Side-chain chemistry of a nanobody interface with an archaeal CheW-like domain

A binding site made mostly of β-strands presents backbone groups that need hydrogen-bond partners alongside side chains of very different character. On this target, an archaeal CheW-like domain-containing protein, aliphatic and aromatic residues lie among charged ones, so a binder has to cover the nonpolar surface without stranding a charge. All structures and binding outcomes here are model predictions, and experiments might show otherwise.

Target sequence: MKILTFSIGNSTYGIDIKYVRQALFRIKIEEYQSGRDYILGVVDIKGTLYPVVDFGMLLKGQESLGEYFIVLTTSNGGFVGKVDSILGIADISERILDSQVSVSDTLSPYVMGAAKVNGKIIFIVDVEKIIEAI

Starting nanobody sequence: EVQLVESGGGTVQPGGSLRLSCEVSGTFFRILTMGWDRQAPGKQRELVATIKSDGSTNYADSVKGRFAISRDKDKNTVYLEMNNLKPEDTAVYYCDVWTEDTRTRNYDFSWGQGTQVTVSS

Residues are numbered sequentially along each chain. In the starting model, the binder's CDR3 runs along target residues Q22 to F25, and its W98 lies against target L4 and I89. Binder D37 and D96 form salt bridges with target K2, while binder T50 and N58 hydrogen-bond to target D91. Each round alters the best design so far, called the reference, and is compared with it.

The predicted binding outcome for W98E+T104M+Y107F, relative to the starting design, is a large loss. The variant cannot be placed reliably on the target. W98E puts a carboxylate where an indole covered target L4 and I89, and Y107F removes the hydroxyl from a ring lying against target A23, Y68 and I86. T104M enlarges a residue that only grazed target F25. Charge on a nonpolar patch is a plausible cause, but the substitutions cannot be separated.

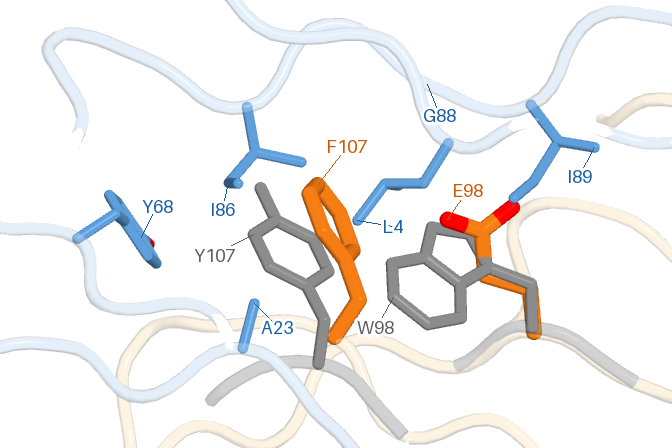
Y107F and W98E, laid onto the earlier pose near target L4, A23, Y68, I86 and I89, with old side chains gray, new ones orange and target residues blue. Throughout, dashed lines are the polar contacts of just the one model drawn; only those that persist from model to model count as bonds in the text.

With D108T in place, the target is predicted to be engaged better than by the reference. This CDR3 position trades a hydrogen bond to target Q22 for close contact with the same residue, and framework L47 comes to touch target D91. Threonine may be cheaper to shield from water than aspartate, and its β-branching suits an extended backbone. D108T is carried forward.

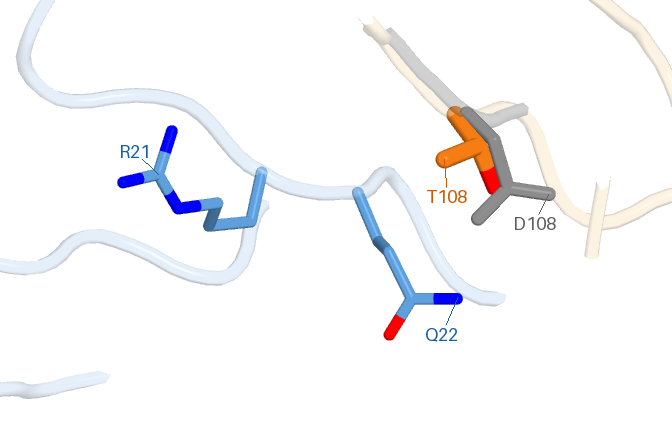
D108T beside target R21 and Q22.

N106D, on computed evidence, seems to hurt binding severely. The contacts do not explain this, since both side chains rest against target L24 and hydrogen-bond to the backbone of target F25. One possibility is that a charge is costly so close to a leucine and a strand backbone, where a neutral amide can both donate and accept hydrogen bonds.

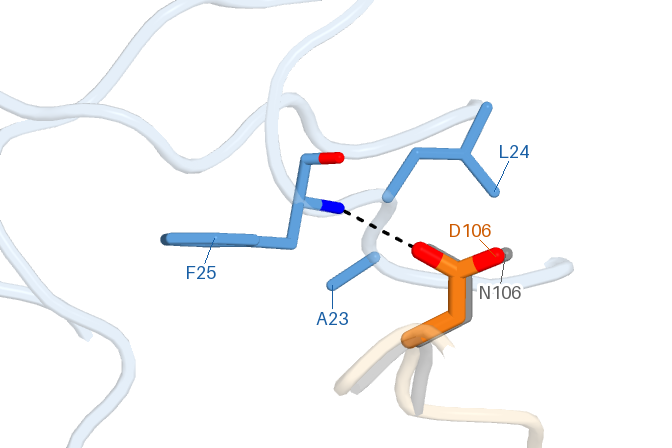
N106D beside target A23, L24 and F25.

Against the reference, K52Y produces a large loss in predicted binding. The CDR2 lysine scarcely reached target I89, whereas tyrosine lies against it and hydrogen-bonds to the side chain and backbone of target D91. Binder T33 also meets target I89, and binder W98 meets target V20, but the salt bridge from binder D37 to target K2 disappears. The added contacts evidently fail to improve the interface as a whole, and the reference stands.

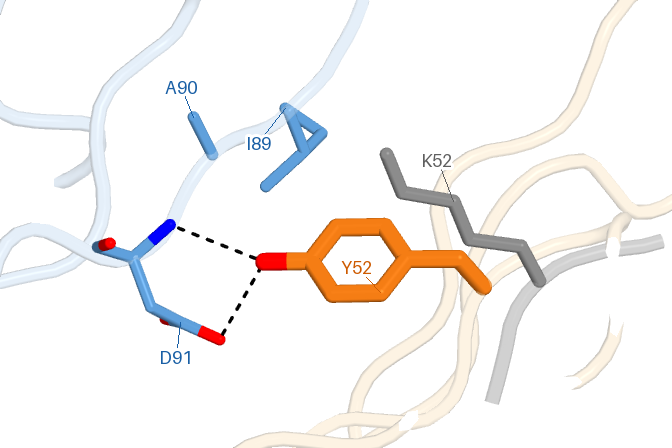
K52Y beside target I89, A90 and D91.

Carrying T33A+K52Y+F109P, the binder is expected to engage the target better than the reference does. The pose shifts, and Y52 now spreads across target K2, I89, A90 and D91. In CDR1, A33 closes on target I89, which threonine had only brushed, and L32 joins it. In CDR3, P109 only skims target R21, giving up phenylalanine's backbone hydrogen bond there and its contacts with target K2 and I17. Binder W98 gains target I17 and V20, while binder D37 loses its salt bridge and binder L47 and T50 release target D91.

Since K52Y alone was unfavorable, its effect appears to depend on the accompanying changes. The smaller residues at 33 and 109 may let the binder settle differently, although neither is tested separately. This design, which retains D108T, becomes the reference.

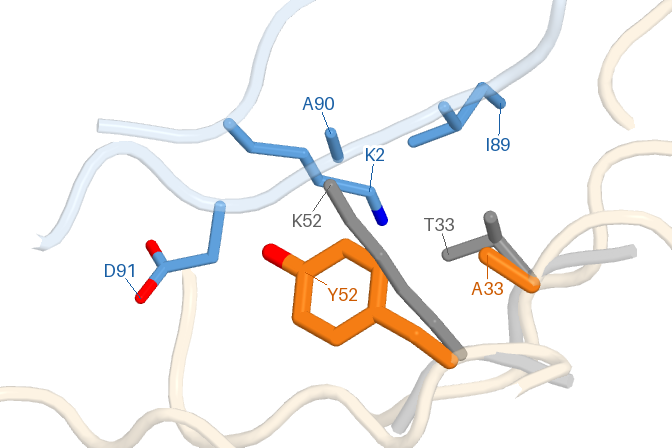
K52Y and T33A near target K2, I89, A90 and D91, with the old binder laid onto the new pose.

L32F appears strongly detrimental to modelled binding. Leucine in CDR1 fits against target G88 and I89, and with phenylalanine no dependable complex emerges. Because glycine has no side chain, a binder can approach the strand closely here, and a rigid ring may be the wrong shape for that space.

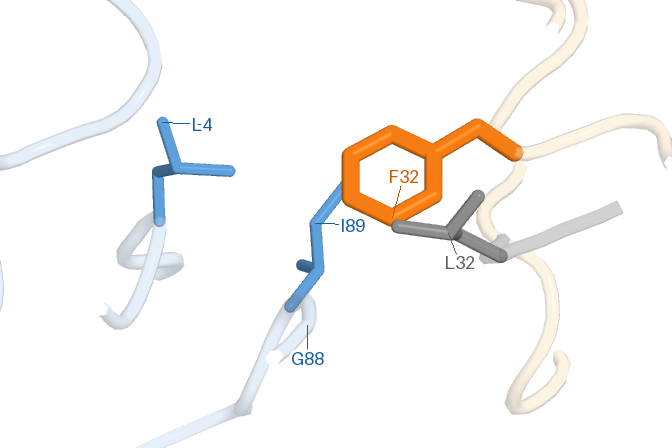
L32F beside target L4, G88 and I89.

For W98S+N106F+P109D, the computed outcome is a large loss relative to the reference. The binder's position becomes uncertain. Serine is too small to replace an indole spanning target I17, V20, Q22 and I89, and phenylalanine cannot make asparagine's side-chain hydrogen bond to the target F25 backbone. Aspartate at 109 adds charge and flexibility near target R21. Any of these could contribute.

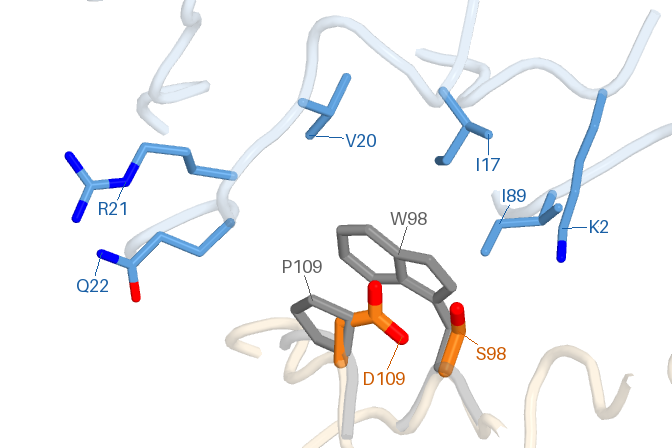
W98S and P109D, laid onto the earlier pose near target K2, I17, V20, R21, Q22 and I89.

With T104S+R105A+Y107R, predicted engagement is far worse than with the reference. No convincing arrangement is found. T104S trims a peripheral residue, while R105A removes a long side chain that lay along target F25 and Y68 and hydrogen-bonded to the latter. Y107R puts a flexible cation in place of the ring against target A23, Y68 and I86. The joint loss suggests that this stretch of CDR3 matters, without identifying the residue responsible.

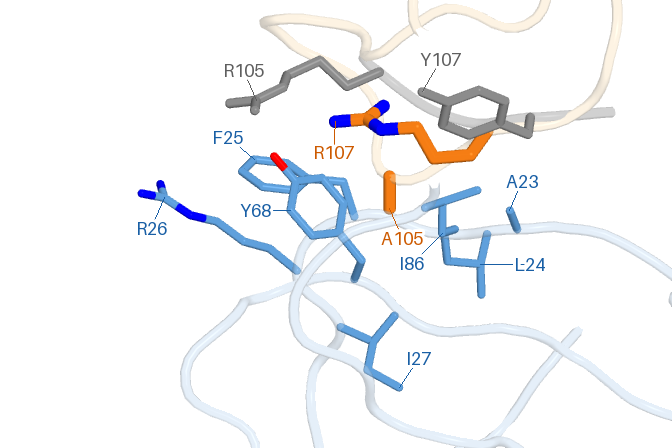
Y107R and R105A among target A23, L24, F25, Y68 and I86.

R105K seems neutral for predicted binding. Lysine keeps the contacts with target F25 and Y68 but lacks the hydrogen bond to Y68. That bond therefore looks dispensable, and a long, positively charged side chain lying along the rings may be sufficient. With no gain, the reference keeps arginine.

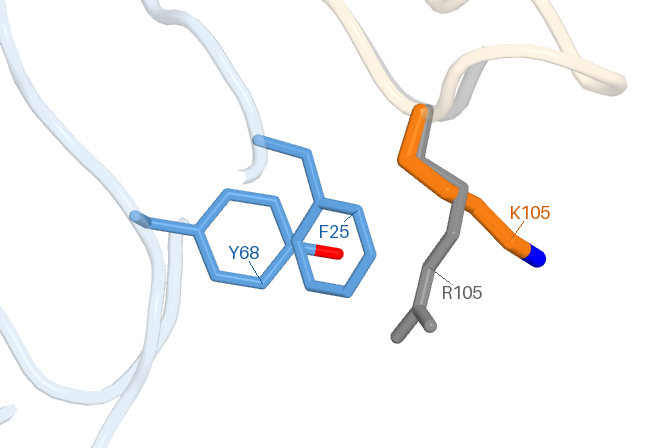
R105K beside target F25 and Y68.

Measured against the reference, the computed effect of P109Y is a large loss. Proline makes only marginal contact with target R21, yet the tyrosine variant has no well-defined binding mode, so lost contacts offer little explanation. Proline may restrain the end of CDR3, or the shifted pose may leave no room for an aromatic ring, although the earlier pose accommodated phenylalanine.

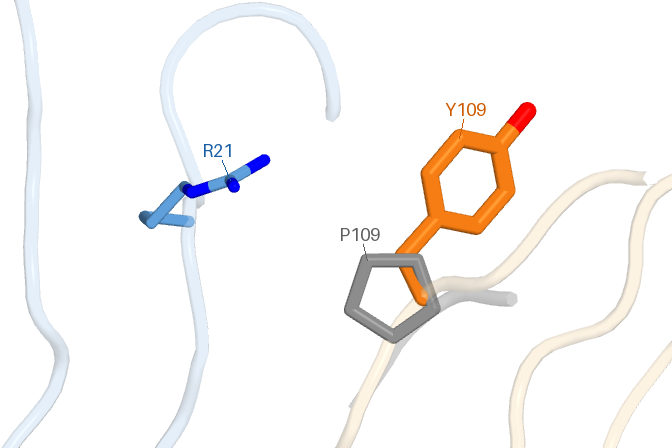
P109Y beside target R21.

Once T50E is introduced, the target is predicted to be bound far less well than by the reference. CDR2 threonine touches target K2, and glutamate keeps that contact while adding a salt bridge. However, binder D96 loses its own salt bridge to K2, and binder R105 its hydrogen bond to target Y68. The new carboxylate appears to compete for a lysine that already has a partner.

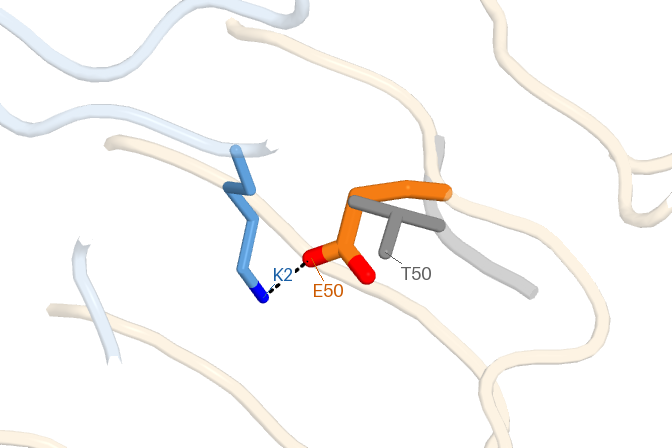
T50E beside target K2.

Y52L+D54E+N106L seems to weaken modelled binding greatly. The complex is too uncertain to yield new contacts. Leucine at 52 offers less surface than the ring covering target K2 and I89 to D91, and leucine at 106 has no polar group for the target F25 backbone. D54E lengthens a CDR2 residue at the fringe of target N118. Their individual shares are unknown.

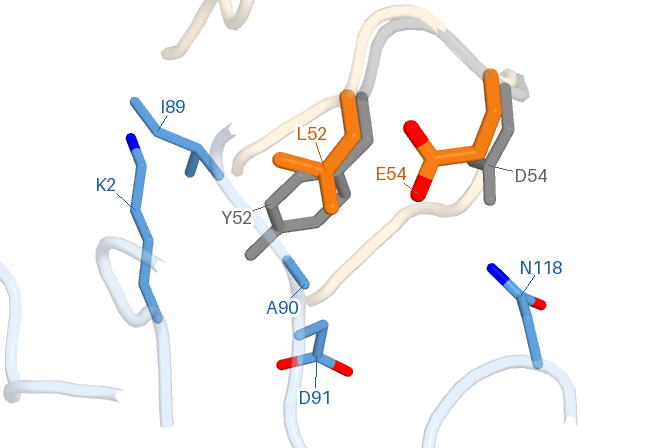
Y52L and D54E, laid onto the earlier pose near target K2, I89, A90, D91 and N118.

The predicted result of L32P, compared with the reference, is a large loss. The model again fails to settle on a pose. Proline lacks leucine's reach toward target G88 and I89 and constrains the CDR1 backbone. Together with L32F, this suggests that the position depends on leucine's shape as well as its nonpolar character.

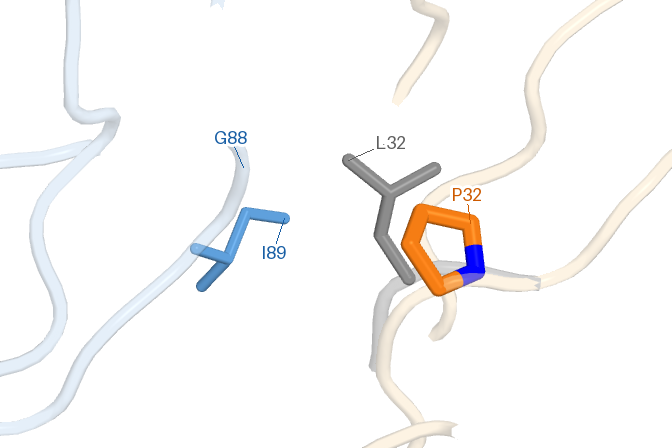
L32P beside target G88 and I89.

With N106I in place, the binder is expected to engage the target much worse than the reference does. No reliable pose remains. Isoleucine might seem a natural neighbor for target L24, but its side chain cannot hydrogen-bond to the target F25 backbone and could leave that group shielded without a partner.

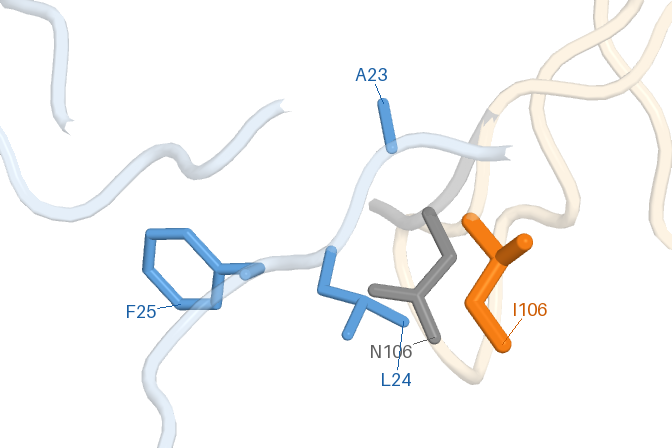
N106I beside target A23, L24 and F25.

N106F by itself also seems to damage predicted binding severely. The variant has no credible placement, so this substitution could alone have accounted for the loss with W98S+N106F+P109D. Aromatic, branched and acidic replacements all fare poorly at 106, which points to a need for a compact side chain that is polar but uncharged.

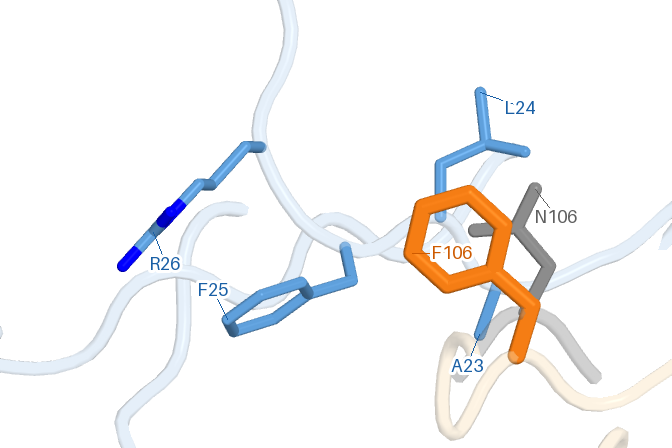
N106F, laid onto the earlier pose near target A23, L24, F25 and R26.

For T104M, the comparison with the reference gives a large predicted loss. Methionine, like threonine, only grazes target F25, so the local contacts do not account for it. Elsewhere, binder T50 gains a hydrogen bond to target K2 while binder D96 loses its salt bridge, hinting at an indirect effect through CDR3. The result also cautions against blaming W98E alone for the first round.

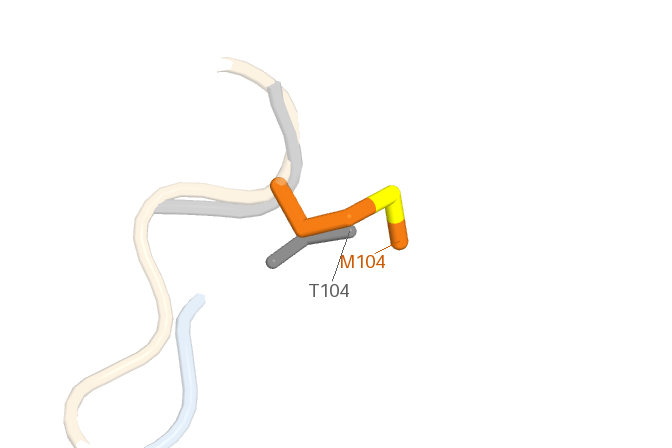
T104M, with no target residue close enough to be drawn.

The best design overall carries T33A+K52Y+D108T+F109P. It is predicted to bind far better than the starting nanobody, and its interface is modelled with confidence.

Final nanobody sequence: EVQLVESGGGTVQPGGSLRLSCEVSGTFFRILAMGWDRQAPGKQRELVATIYSDGSTNYADSVKGRFAISRDKDKNTVYLEMNNLKPEDTAVYYCDVWTEDTRTRNYTPSWGQGTQVTVSS

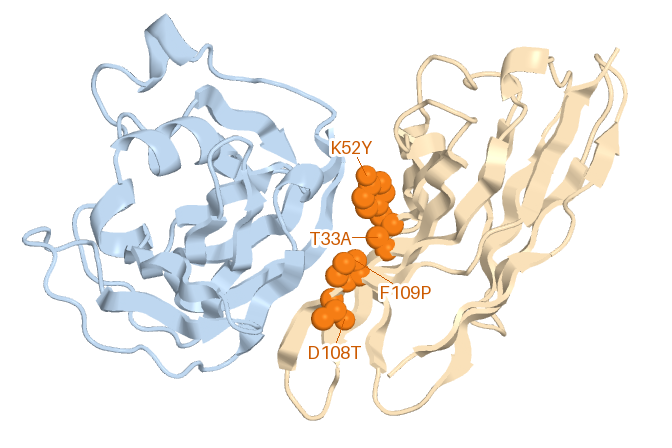
The final complex, with the target pale blue, the binder pale orange and side chains that differ from the start as orange spheres.

The predictions favor a binder that covers the surface around target I89 with well-fitted nonpolar groups: leucine at 32, tryptophan at 98, and tyrosine at 52 when accompanied by alanine at 33 and proline at 109. Along the target strand from A23 to F25, they favor a neutral amide at 106, flanked by arginine or lysine at 105, with threonine preferred to aspartate at 108. Binder Y107 pairs with the backbone of target A23 and N58 bonds to target D91, although neither these residues nor W98 is varied alone.

Target K2 appears best served by binder D96, whose salt bridge is lost in the unfavorable T50E and T104M variants. The predictions argue against a competing acid at 50, acidic or hydrophobic residues at 106, phenylalanine or proline at 32, methionine at 104, and tyrosine at 109 in the shifted pose. On this site, an added hydrogen bond or salt bridge is a poor guide to predicted binding unless the rest of the interface is also considered.